# Fitting a nanobody to a glutaredoxin family protein

The site on this glutaredoxin family protein posed a mixed chemical problem. A helix presented isoleucine and phenylalanine side chains, which favor burial, close to arginines, which need water or polar partners when a binder covers them.

Target sequence: MNCFSVFEKLWQRLKPQVESSRFAGFDLTKQPDELVLYKFDRCIFCQRVMGFIRQHQLPVSYRDVQETPAYRQELFQLTGRTQVPCLVIDGQPMLESADIVAYLRHIYVSADKPTHAS

Starting nanobody: EVQLLESGGGLVQPGGSLRLSCAASGRTFSSVLMGWFRQAPGKGREFVATITVEDDFTYYGDSVKGRFTISRDNSKNTAYLQMNSLRAEDTAVYYCAAGNRETYDSEDEKDYDYWGQGTQVTVSS

Residues are numbered sequentially along each chain, without an antibody numbering scheme. Every structure and every effect on binding described here was computed, and none was measured.

In the starting model, binder Leu33, Thr50, Thr52, Phe57 and Tyr59 surrounded target Ile44, while binder Val32, Leu33 and Glu102 lay against target Phe45. Binder Glu54 and Asp55 formed salt bridges with target Arg48, and binder Asp105 and Glu107 with target Arg42. Each mutant was made from the incumbent, the best design so far, and compared with it.

## Tyr59→Trp

The replacement Tyr59→Trp in CDR2 was predicted to be severely damaging. The tyrosine had rested against target Ile44, whereas the mutant had no reliable binding arrangement. The larger indole may not have fitted there. Tyr59 stayed.

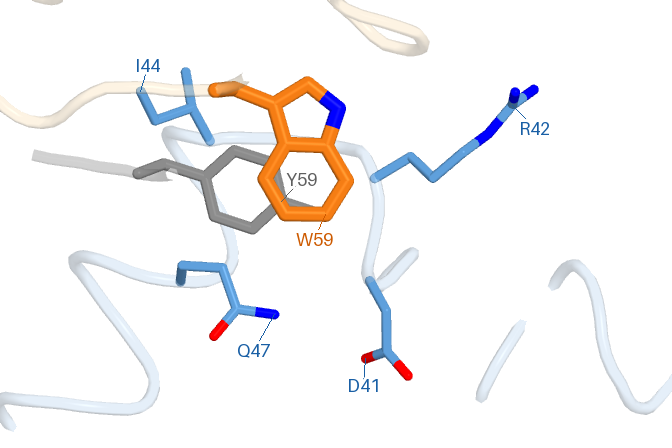
Tyr59→Trp near target Asp41, Arg42, Ile44 and Gln47, with the old side chain gray, the new one orange and target residues blue. In every panel, a dashed line is a polar contact in that particular model; the discussion ignores those that don't recur across predictions.

## Phe57→His

Phe57→His, also in CDR2, was predicted to be damaging. Phenylalanine had covered target Ile44, Gln47 and Arg48, but histidine held no consistent contact. The binder shifted: its Glu54 and Asp55 moved against Ile44, while its Leu33 and Thr50 drew away. A smaller, more polar ring was probably a poorer cover for this surface, and Phe57 was retained.

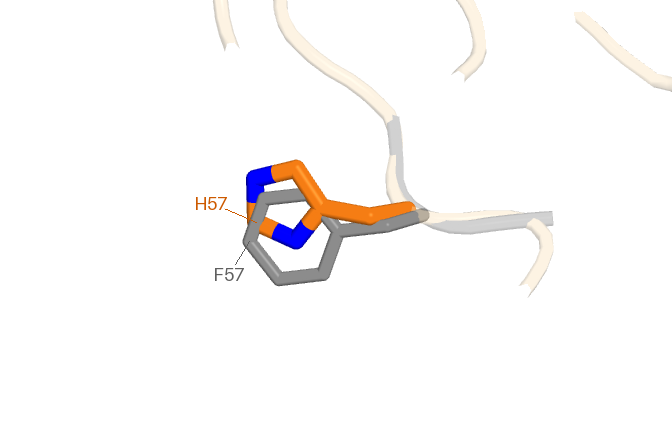
Phe57→His, with the old binder laid onto the new pose and no target residue close enough to draw.

## Leu33→Asn

For Leu33→Asn in CDR1, the prediction was severe damage. Leucine had spanned target Ile44 and Phe45; with asparagine, the binder could not be placed with confidence. An amide is similar in size but probably lacked hydrogen-bond partners between these nonpolar groups. The incumbent stood.

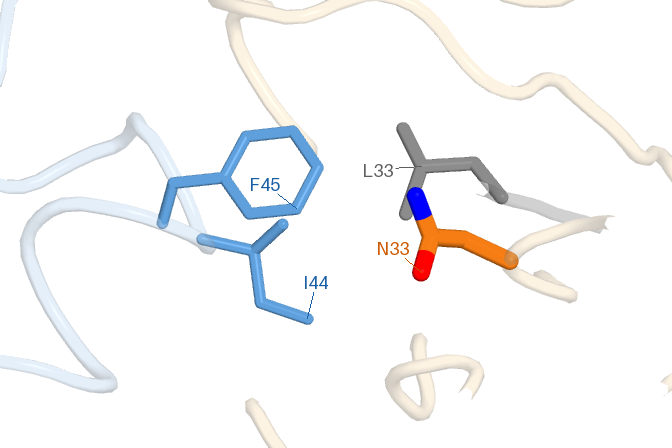
Leu33→Asn beside target Ile44 and Phe45.

## Thr50→Leu

Thr50→Leu in CDR2 was predicted to be highly damaging. Threonine had touched target Ile44, and the mutant yielded no dependable complex. Leucine suited that neighbor chemically, so its greater bulk was the likelier problem. Thr50 was kept.

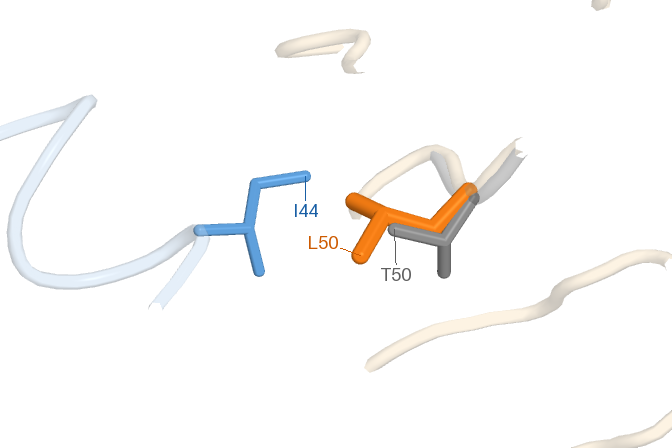
Thr50→Leu beside target Ile44, with the mutant laid onto the earlier design's pose.

## Thr103→Ile

The CDR3 replacement Thr103→Ile was predicted to be advantageous. Threonine had only grazed target Cys43, Phe45 and Val84, but isoleucine settled against Phe45. It preserved the β-branch while exchanging a hydroxyl for hydrocarbon, which presumably suited the aromatic ring. Although binder Ser106 lost its packing against target Ile44, this mutant became the incumbent.

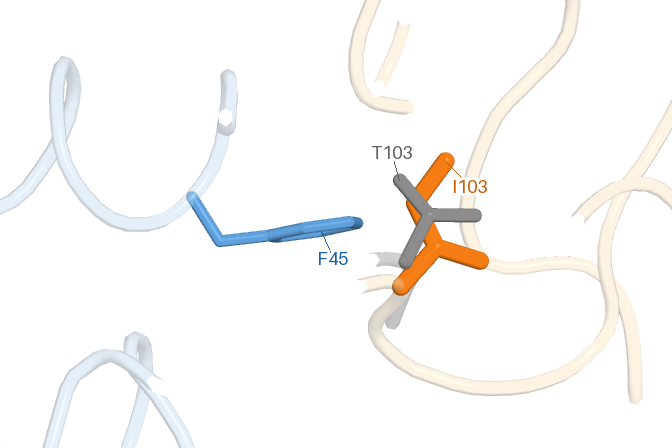
Thr103→Ile beside target Phe45.

## Asp56→Ser

Severe damage was predicted for Asp56→Ser in CDR2. The aspartate had made no lasting contact with the target, yet the mutant lacked a credible pose. The contacts did not explain this, although a role in shaping the loop was possible. Asp56 remained.

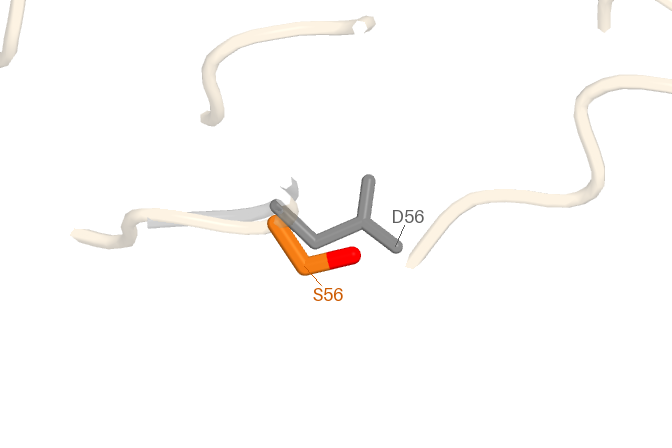
Asp56→Ser, with the mutant laid onto the earlier design's pose and no target residue close enough to draw.

## Thr52→Ile

Thr52→Ile in CDR2 was predicted to be advantageous. In the incumbent, threonine touched target Ile44 and Phe45; isoleucine kept both and also reached target Arg48. Arginine has a hydrocarbon stem beneath its charged tip, so the longer side chain plausibly extended the nonpolar patch. Ile52 joined Ile103 in the new incumbent.

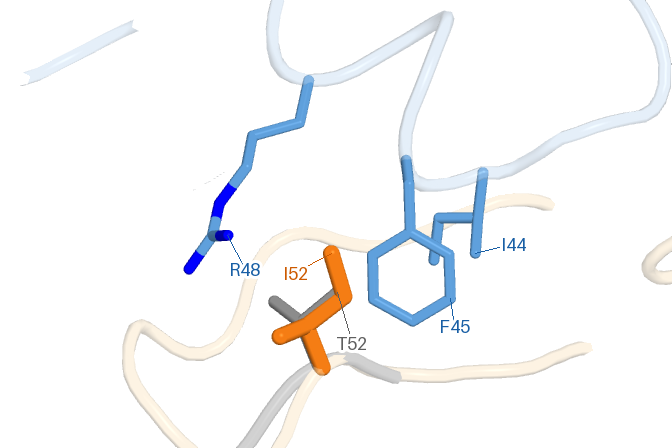
Thr52→Ile among target Ile44, Phe45 and Arg48.

## Tyr104→Gly and Glu107→Tyr

Together, the CDR3 replacements Tyr104→Gly and Glu107→Tyr were predicted to be tolerated, with little net change. Tyr104 had lain against target Phe40, Val65 and Val84 and hydrogen-bonded to Arg72, whereas glycine merely brushed Phe40 and Cys43. Tyr107 still touched target Arg42 but could not form the salt bridge. Binder Tyr59 gained a hydrogen bond to the backbone of target Asp41. Either the lost contacts mattered little or the new ones offset them. Neither replacement was carried forward.

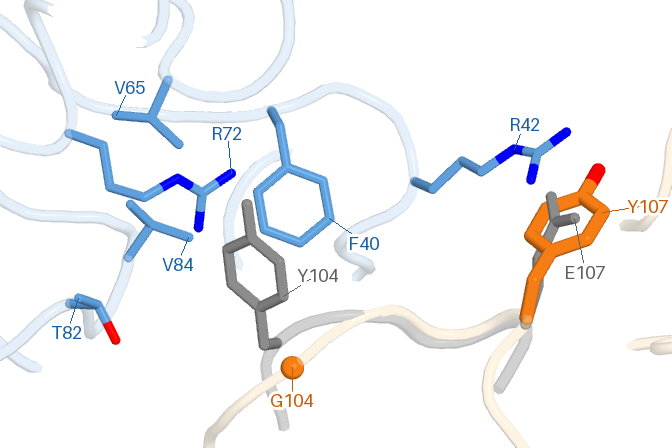
Tyr104→Gly and Glu107→Tyr with target Phe40, Arg42, Val65, Arg72, Thr82 and Val84.

## Thr50→Phe

The mutant carrying Thr50→Phe was predicted to be severely damaged. Where threonine had met target Ile44, phenylalanine left no trustworthy interface. Taken with the leucine result, this suggested a space too tight for large side chains, however hydrophobic. Threonine stayed.

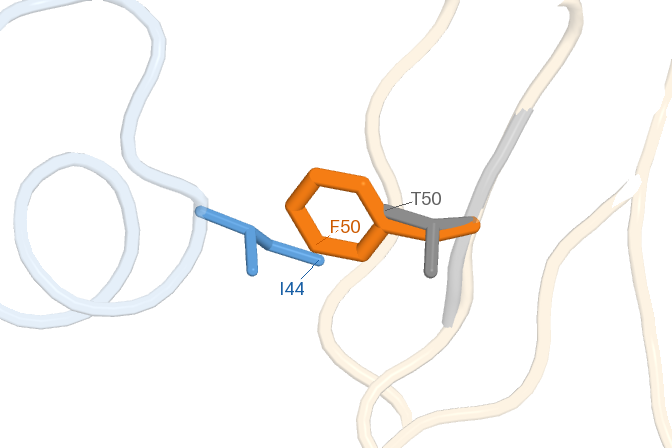
Thr50→Phe beside target Ile44, with the mutant laid onto the earlier design's pose.

## Asp105→Glu

Asp105→Glu in CDR3 was predicted to be very damaging. Aspartate had nestled against target Phe40 and Arg42, forming a salt bridge with the latter, but the glutamate mutant could not be reliably positioned. Since the charge was unchanged, the extra methylene probably misplaced the carboxylate or strained the loop. Asp105 was retained.

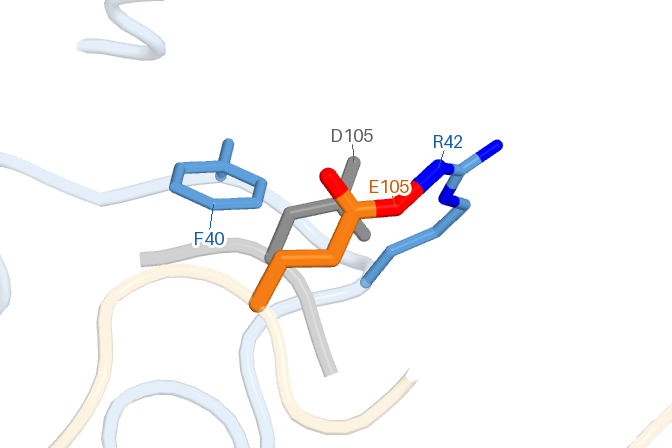
Asp105→Glu beside target Phe40 and Arg42.

## Tyr59→Asn and Ser106→Gly

Combining Tyr59→Asn with the CDR3 replacement Ser106→Gly was predicted to be severely damaging. Tyr59 by then touched target Arg42, Ile44 and Gln47, while Ser106 hydrogen-bonded to the backbone of Arg42 and Ile44. No convincing pose survived. Loss of the ring, loss of the serine hydroxyl or added flexibility could each have contributed. The incumbent was unchanged.

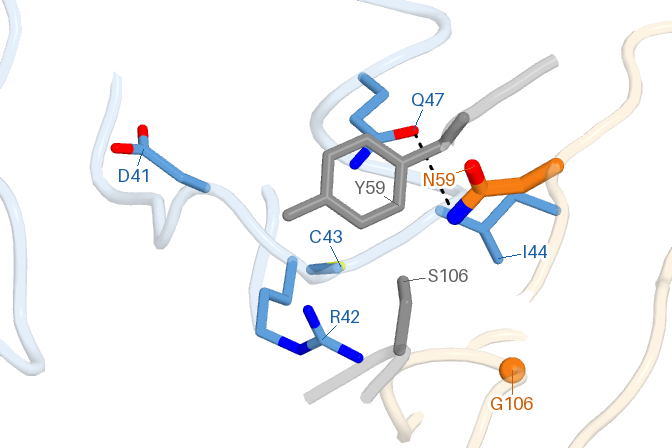
Tyr59→Asn and Ser106→Gly near target Asp41, Arg42, Cys43, Ile44 and Gln47.

## Tyr104→Ile

On its own, Tyr104→Ile was predicted to be tolerated, and essentially neutral. Isoleucine gave up the tyrosine's contacts with target Phe40, Val65, Val84 and Arg72 and lay against Thr82 and Gln83 instead. As with the glycine mutant, the ring and its hydrogen bond appeared dispensable. With no gain, Tyr104 remained.

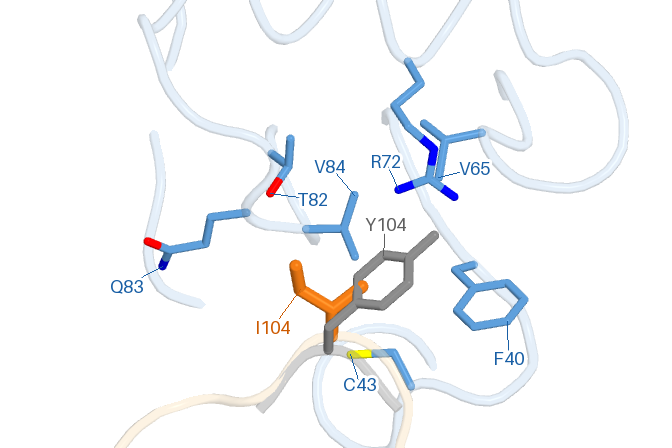
Tyr104→Ile with target Phe40, Cys43, Val65, Arg72, Thr82, Gln83 and Val84.

## Arg101→Pro and Asp105→Asn

The CDR3 pair Arg101→Pro and Asp105→Asn was predicted to be highly damaging. Arg101 had scarcely reached target Phe45, and Asp105 had paired with target Arg42; the mutant's placement was uncertain. Asparagine removed the charge and proline restricted the backbone, so either could have been responsible. Both were discarded.

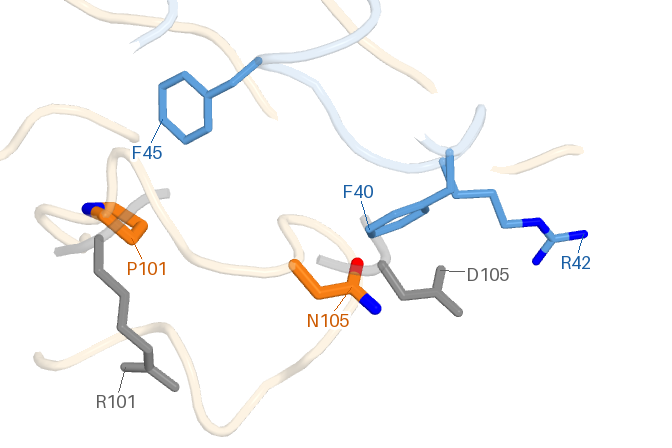
Arg101→Pro and Asp105→Asn near target Phe40, Arg42 and Phe45.

## Tyr59→Phe and Asp105→Gly

For Tyr59→Phe with Asp105→Gly, the predicted effect was severely damaging. Phe59 kept target Arg42 and Ile44 but lost Gln47. Gly105 forfeited the salt bridge to Arg42 and only skimmed target Phe40, Cys43 and Phe45. Binder Asp62 paired with Arg42 instead, but binder Leu33 left Ile44, and binder Tyr104 left Phe40 and Val65. The result fitted a need for aspartate at 105, though the missing tyrosine hydroxyl may also have mattered. The incumbent held.

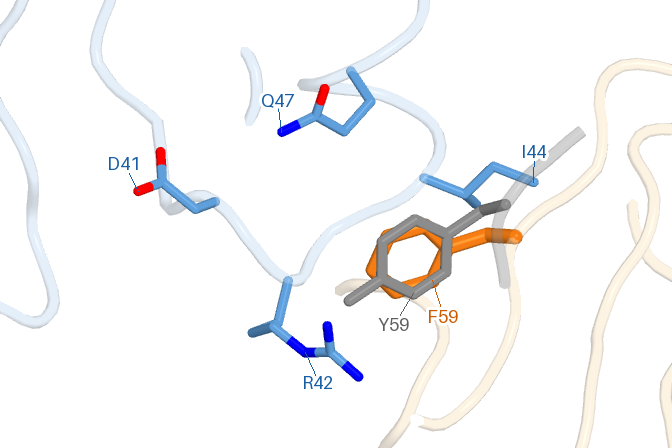
Tyr59→Phe near target Asp41, Arg42, Ile44 and Gln47.

## Ser31→Leu and Asp111→Glu

Ser31→Leu in CDR1 with Asp111→Glu in CDR3 was predicted to be advantageous. Neither position maintained contact with the target before or after, so the contacts offered no explanation, and neither replacement could be credited alone. Both entered the incumbent.

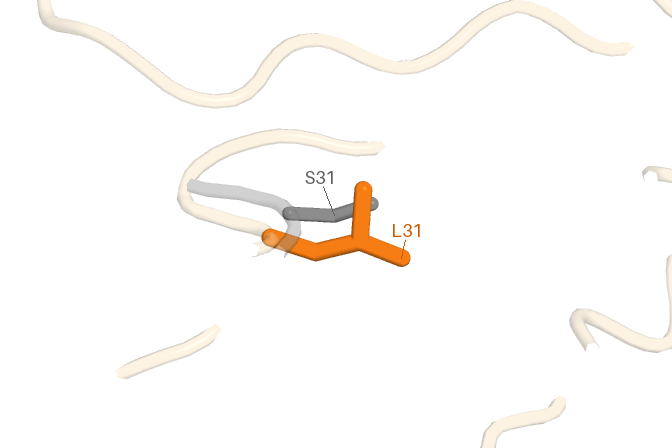
Ser31→Leu, with no target residue close enough to draw.

## What the target asked of a binder

The best design carried Ser31→Leu, Thr52→Ile, Thr103→Ile and Asp111→Glu. Its interface was modelled with confidence, and its predicted binding was far better than that of the starting nanobody.

Final sequence: EVQLLESGGGLVQPGGSLRLSCAASGRTFSLVLMGWFRQAPGKGREFVATIIVEDDFTYYGDSVKGRFTISRDNSKNTAYLQMNSLRAEDTAVYYCAAGNREIYDSEDEKEYDYWGQGTQVTVSS

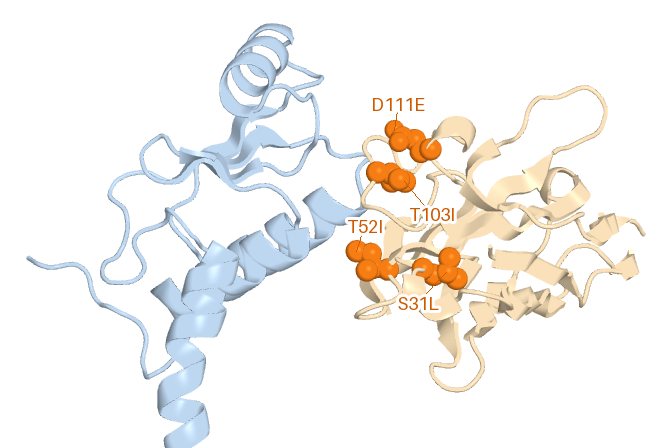
The final complex, with the target pale blue, the binder pale orange and side chains that differ from the start shown as orange spheres.

The predictions favored a close-fitting nonpolar cover over target Ile44 and Phe45: leucine at binder position 33, isoleucine at 52 and 103, phenylalanine at 57, tyrosine at 59 and a small threonine at 50. Around it, they favored keeping Asp105 opposite target Arg42. Binder Glu54 and Asp55, paired with target Arg48, and the hydrogen bonds of binder Glu102 and Ser106 persisted but were never tested individually. Position 104 was permissive despite its extensive contacts.

The predictions disfavored polar replacements at 33 and 57, added bulk at 50 and 59, a longer acid at 105, and serine in place of Asp56, even though that residue had no steady hold on the target.